Designing a minibinder against a 2Fe-2S ferredoxin-type protein

The surface that this binder covers is made of loops. One stretch carries cysteines, a histidine and a phenylalanine, and another places hydrophobic side chains between acidic ones. The target is a 2Fe-2S ferredoxin-type domain-containing protein from Gammaproteobacteria, and the binder is a 65-residue chain with three helices. All structures and binding effects described here are predicted, and none is measured.

Target sequence: MSSNEKFVRIDVVDVGAIHAPSDKTILSALEAADVHIHYHCREGFCGACRSKLIEGEVEYTTDPLAFIDDDEILPCCCVAKCPLTIKVPL

Starting binder sequence: PGLSKEELIAENKDVYERGGLESIARRLGLSEEEVKRRVEEKMEEFVDRGDPEAIIAQAEYIRNR

Modelled complex:
């Protein structure tokens, strides 16, 4: 039983809000909520999952080698540290 | 005619070095040389497992910035 799991609110622009387990990647949380997101490598390299971070902070579970601008995140390899607002590209 | 493993890596590594390497190094707290080494290692891994698209996608993103 996972009674100690905590959730973080993620507002997804033009989609709605989801509640992500604090210890699961944002990509995994989006998929569990049936929010469409593009991805490929899931290793922080190819950048296919690249999304815009409008508000909040994330923590990376690996050292991503992809280029990431100041307002971007890679949902496949990070978790939410606090409530987020993100925009997932179409 | 397709590119050899070495040609594919060399082409896409050059894009990385010109367009993204400094930023990545700063973000990770690593030297540019160490980032370059890690990037090449990952590119070889992707090619060896039959997934060069991961390399091409990132290089194309950098090229179009």
């Amino acid at each position: 039983m996972s009674s100690n799991e905590k959730f973080v609110r993620i507002d997804v622009v033009d989609v709605g809000a989801i509640h992500a387990p604090s210890d699961k990647t944002i990509l995994s949380a989006l998929e569990a909520a049936d929010v469409h997101i593009h991805y490929h490598c899931r290793e922080g390299f190819c950048g296919a999952c690249r999304s815009k971070l409008i508000e909040g902070e994330v923590e990376y579970t690996t050292d991503p080698l992809a280029f990431i601008d100041d307002d971007e995140i890679l949902p496949c390899c990070c978790v939410a540290k606090c409530p987020l607002t993100i925009k997932v590209p179409l | 005619p397709g590119l050899s493993k070495e040609e594919l890596i060399a082409e896409n590594k050059d894009v990385y070095e010109r367009g993204g390497l400094e930023s990545i190094a700063r973000r990770l707290g690593l030297s540019e040389e160490e980032v370059k080494r890690r990037v090449e290692e990952k590119m070889e891994e992707f090619v060896d497992r039959g997934d060069p698209e991961a390399i091409i996608a990132q290089a194309e993103y950098i090229r179009n910035r």

Each candidate makes one substitution in the best design so far and is compared with it.

The first candidate, I62W in helix 3, is disfavored by the calculation. Isoleucine only grazes target F67, whereas tryptophan rests against it, but binder Q58 loses contact with target A66. The larger ring may gain its contact at a neighbor's expense.

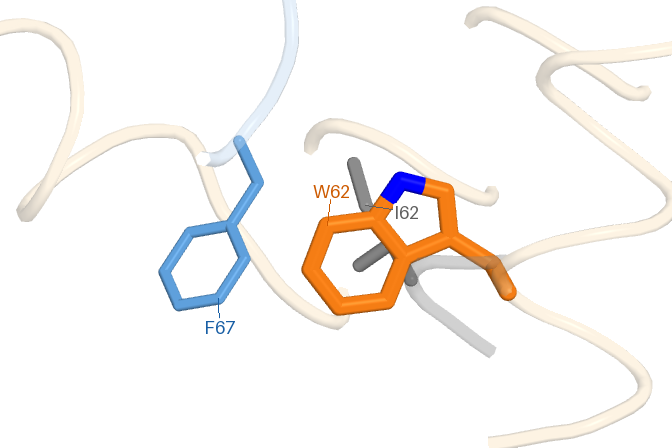
I62W beside target F67, with the old side chain in gray, the new one in orange and target residues in blue. These views use one predicted model apiece and draw its polar contacts as dashes; the text counts only contacts that most of the models share.

A57I, also in helix 3, is favored by the calculation. Alanine scarcely reaches target C46, while isoleucine lies against target H40, C46 and A48. The branched hydrocarbon probably fills space that a methyl group leaves empty. A57I is carried forward.

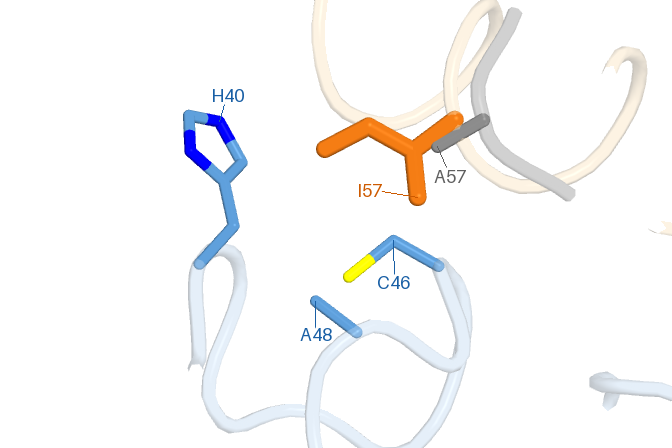
A57I with target H40, C46 and A48.

For F46L in helix 2, the calculation is unfavorable. Phenylalanine spans target C41, E43 and F45, but leucine retains only F45. Both are hydrophobic, so the breadth of the aromatic ring seems to matter.

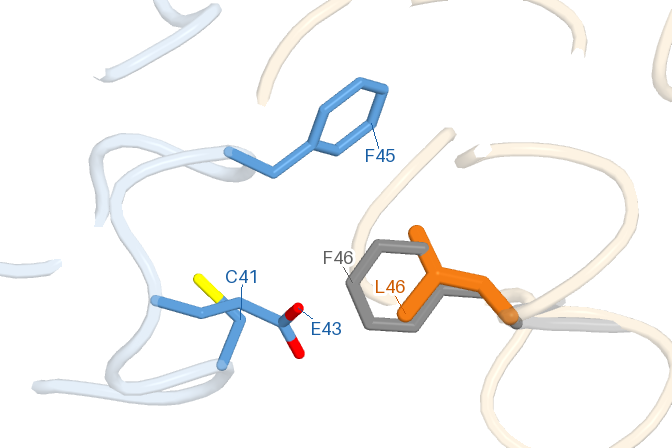
F46L with target C41, E43 and F45.

A54I in helix 3 is disfavored. Isoleucine turns alanine's glancing contacts with target H40, C41, F45 and C46 into close ones. However, binder F46 loses target C41, and binder E45 comes near the like-charged target E43. Added bulk here appears to disturb the surrounding fit.

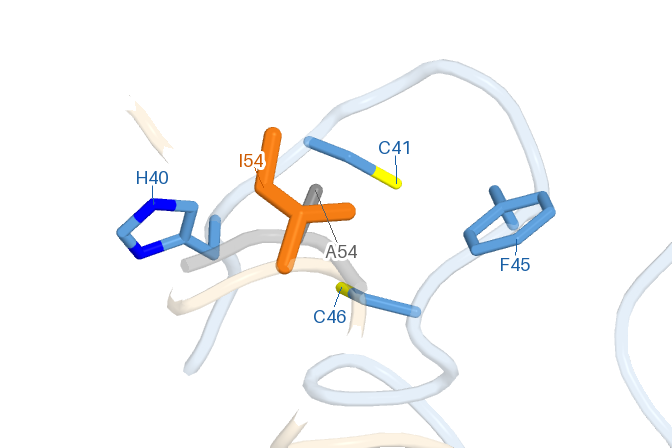
A54I with target H40, C41, F45 and C46.

In helix 1, R27M is disfavored by the calculation. Arginine donates hydrogen bonds to the backbone of target P64 and A66 and leans on I68. Methionine touches target Y60, P64 and I68 but cannot donate those bonds, and nonpolar contact is apparently a poor replacement.

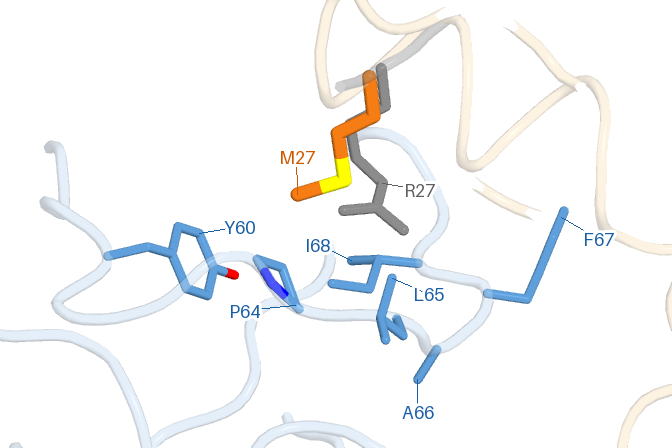
R27M with target Y60 and the stretch from P64 to I68.

R27V, at the same position, is also disfavored. The short valine makes no lasting contact with the target. Together with methionine, it suggests that this site needs both reach and hydrogen-bond donors.

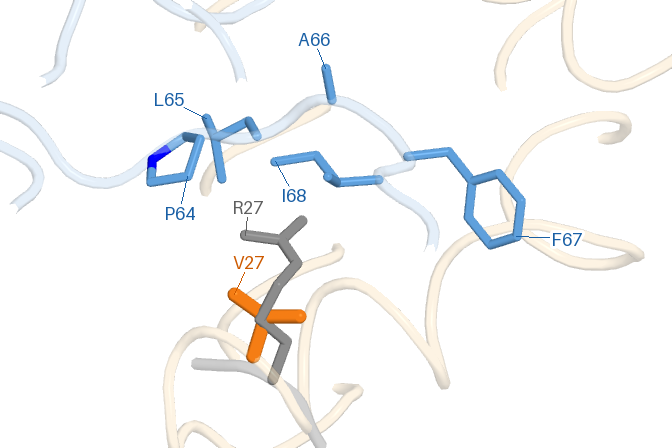
R27V with the target stretch from P64 to I68.

The next candidate carries Y61K in helix 3, and the calculation disfavors it. Like tyrosine, lysine lies against target R50 and F67. It adds a salt bridge to target E72, but also puts a positive charge beside R50. That repulsion, or the loss of the ring, may outweigh the new bridge.

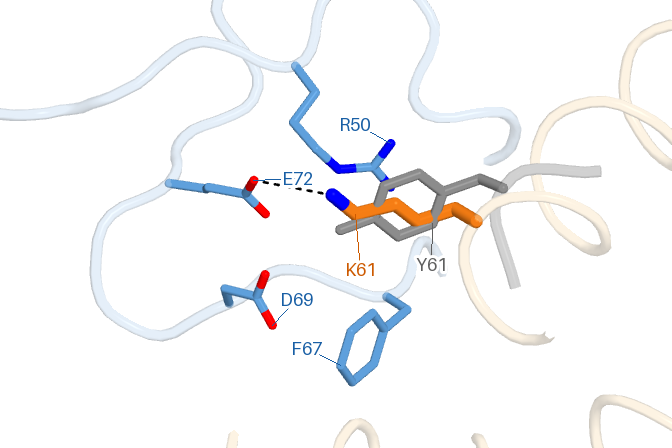
Y61K with target R50, F67, D69 and E72.

G20A in helix 1 is favored by the calculation. Glycine hardly meets target F67, whereas alanine sets a methyl group against it. Elsewhere, binder I55 gains contact with target F45, while binder Y16 loses its packing with target F45, binder I57 loses target A48, and binder Q58 loses a hydrogen bond to target R50. The benefit may come from the new packing, from alanine's greater preference for helices, or from both. The best design so far now carries G20A/A57I.

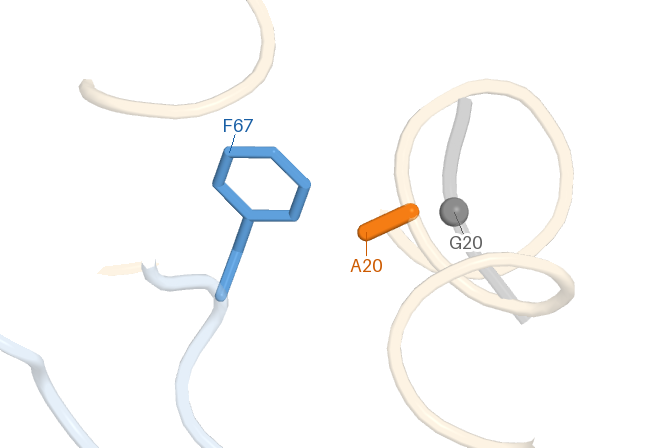
G20A with target F67.

Q58E in helix 3 is strongly disfavored. Glutamine hydrogen-bonds to the backbone of target F45 and sits against C46 and A66. Glutamate keeps that packing but exchanges the F45 bond for a salt bridge to target R50 and a bond to the backbone of target F67. Binder Y61 also gains a hydrogen bond to target E72. These gains may fail to compensate because glutamate lacks the amide's donor group and brings a charge that is costly to shield from water.

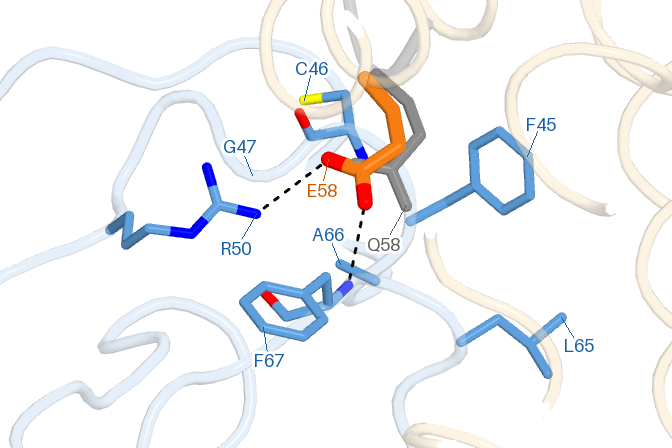
Q58E among target residues including F45, C46, R50, A66 and F67.

With R38A in helix 2, the calculation again favors the best design so far over the candidate. Alanine keeps contact with target L65 but gives up arginine's salt bridge to target D63. Binder I57, Q58 and Y61 gain interactions with target A48, C46 and E72, respectively, which seemingly do not repay the loss.

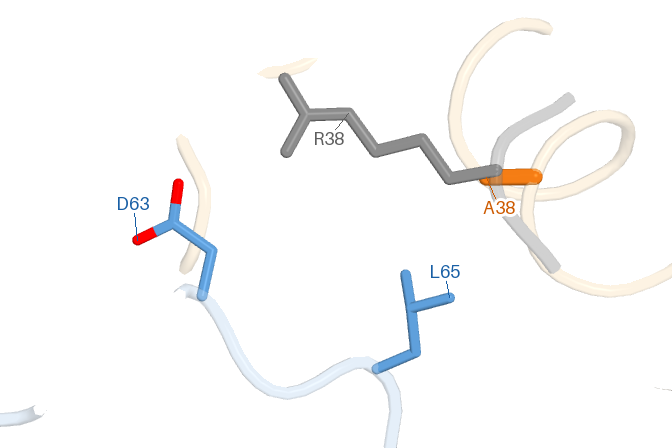
R38A with target D63 and L65.

R38E reverses the charge at that position and is likewise disfavored. Contact with target L65 persists and binder I57 regains target A48, but the bridge to target D63 is again absent. The shared loss points to a preference for positive charge here.

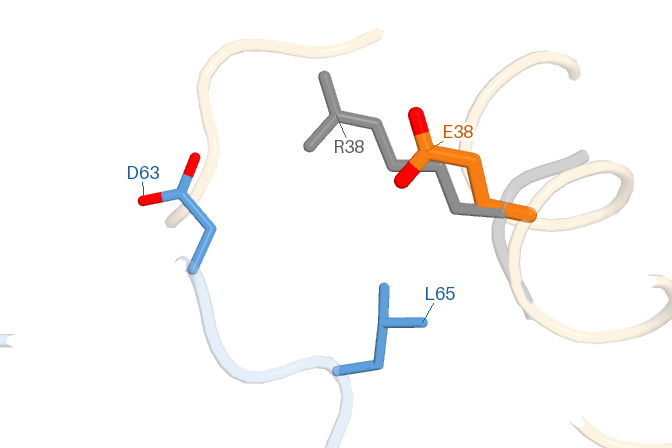
R38E with target D63 and L65.

Q58I in helix 3 is strongly disfavored by the calculation. Isoleucine cannot make glutamine's side-chain hydrogen bond to the backbone of target F45, and it merely brushes that residue. The binder settles in a different position, with its I56 against target H40 and its I57 against target C41 and F45. Binder Y16 loses its hydrogen bond to target L65, binder I24 its packing there, and binder R38 its bridge to target D63. Glutamine may therefore help hold the whole interface in register.

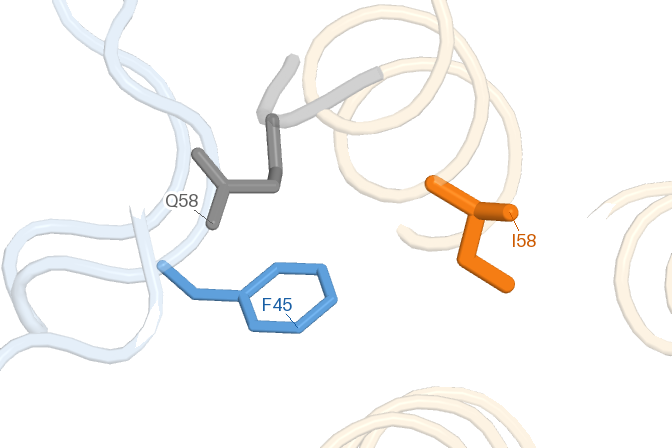
Q58I near target F45, with the old binder laid onto the new pose.

V39E in helix 2 is also strongly disfavored. Valine nestles against target F45 and L65, whereas with glutamate the calculation finds no reliable placement for the binder. There are thus no new contacts to interpret, but burying a charge between hydrophobic side chains is a likely cause.

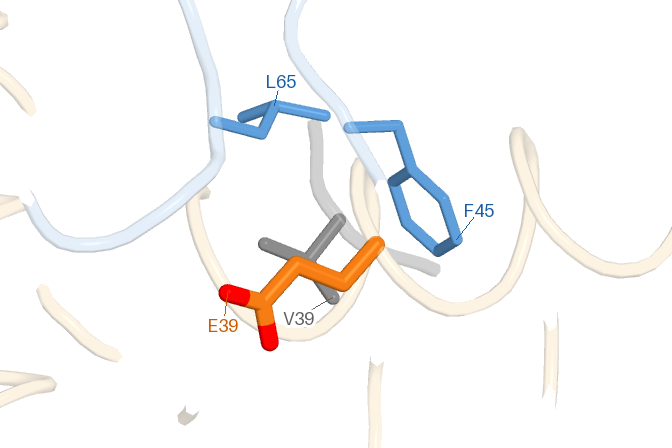
V39E with target F45 and L65.

One turn earlier in the same helix, V35Y is disfavored. Valine only just reaches target L65, while tyrosine lies against it and hydrogen-bonds to its backbone. Binder Y16 gains interactions with target F45 and L65, but binder S23, I24 and V39 lose target F67, A66 and L65, respectively. The large ring seems to displace useful packing.

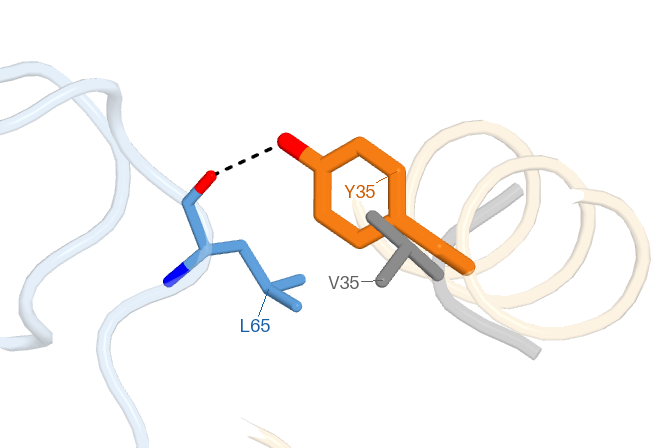
V35Y with target L65.

P1S, in the loop at the binder's amino terminus, is favored by the calculation. Neither proline nor serine keeps any regular contact with the target, so the contacts do not explain this result. P1S joins G20A/A57I in the best design so far.

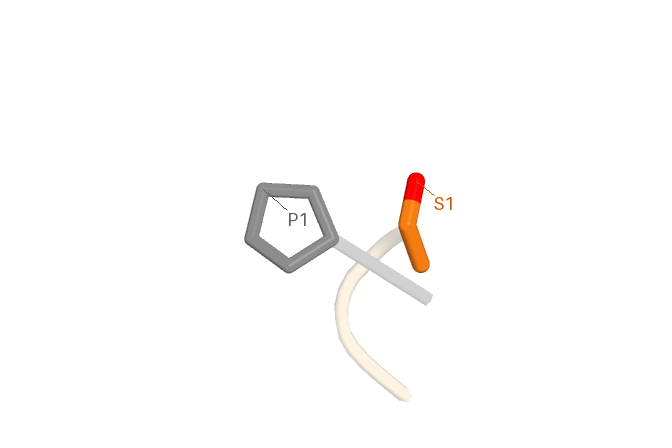
P1S, with no target residue close enough to be drawn.

Toward L28I in helix 1, the calculation is essentially neutral. Either side chain rests against target D63. Neighboring binder R27 trades its hydrogen bonds to the backbone of target P64 and A66 for a bond to the backbone of I68 and a salt bridge to D70, perhaps an even exchange. Leucine is retained.

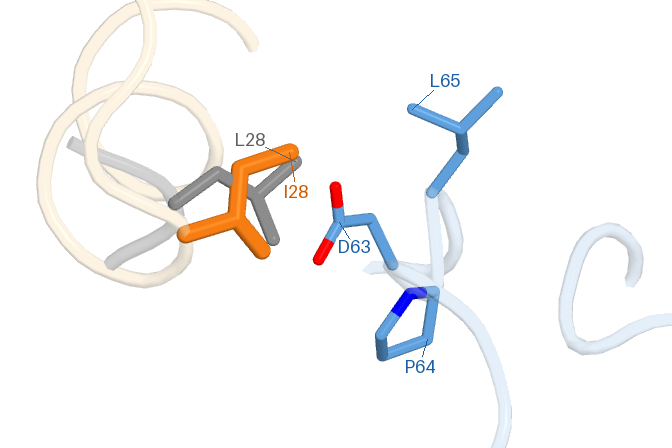
L28I with target D63, P64 and L65.

Q58I, now made in the design carrying P1S, is again strongly disfavored. Glutamine's backbone bond gives way to a faint contact with target F45, and the binder moves. Binder E53 and I56 gain interactions with target H40, and binder I57 with target C41, but binder D51 lets go of H40 and binder R38 loses its bridge to target D63. The repetition supports an anchoring role for glutamine.

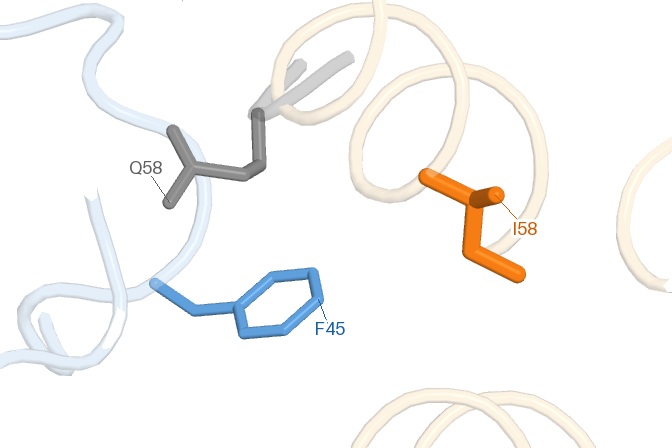
Q58I beside target F45, with the old binder superimposed on the new pose.

The best design overall is P1S/G20A/A57I. The calculation strongly favors it over the starting binder, and its interface is predicted with confidence.

Final binder sequence: SGLSKEELIAENKDVYERGALESIARRLGLSEEEVKRRVEEKMEEFVDRGDPEAIIIQAEYIRNR

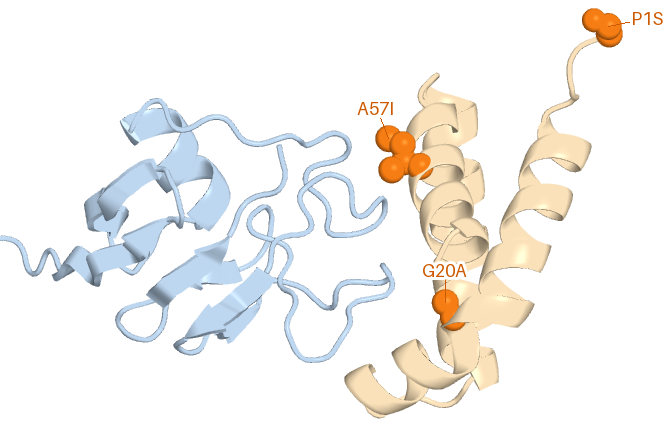
The whole final complex, with the target in pale blue, the binder in pale orange and the side chains changed by P1S/G20A/A57I as orange spheres.

Against this target, the predictions favor a close hydrophobic cover over F45, L65 and F67. Binder I24, V39, M43 and I55 supply much of it, with aromatic rings preferred at binder positions 46 and 61. Modest enlargement suits particular sites: alanine at binder position 20 meets target F67, and isoleucine at 57 meets target H40 and C46. Serine is favored at binder position 1 for no evident interfacial reason.

The predictions also favor polar groups matched to the target's loop backbone and acidic side chains. In the binder, these are above all glutamine at 58 for the backbone of target F45, then arginine at 27 for the backbone of target P64 and A66, and arginine at 38 for target D63. Binder Y16 bonds to the backbone of target L65, binder K42 and R49 pair with target E43, and binder D51 bonds to target H40, although no candidate tests these positions.

The predictions weigh most heavily against glutamate at binder position 39 and against glutamate or isoleucine at 58. They also disfavor lysine beside target R50, and extra bulk at binder positions 35, 54 and 62, where new contacts come with the loss of existing ones.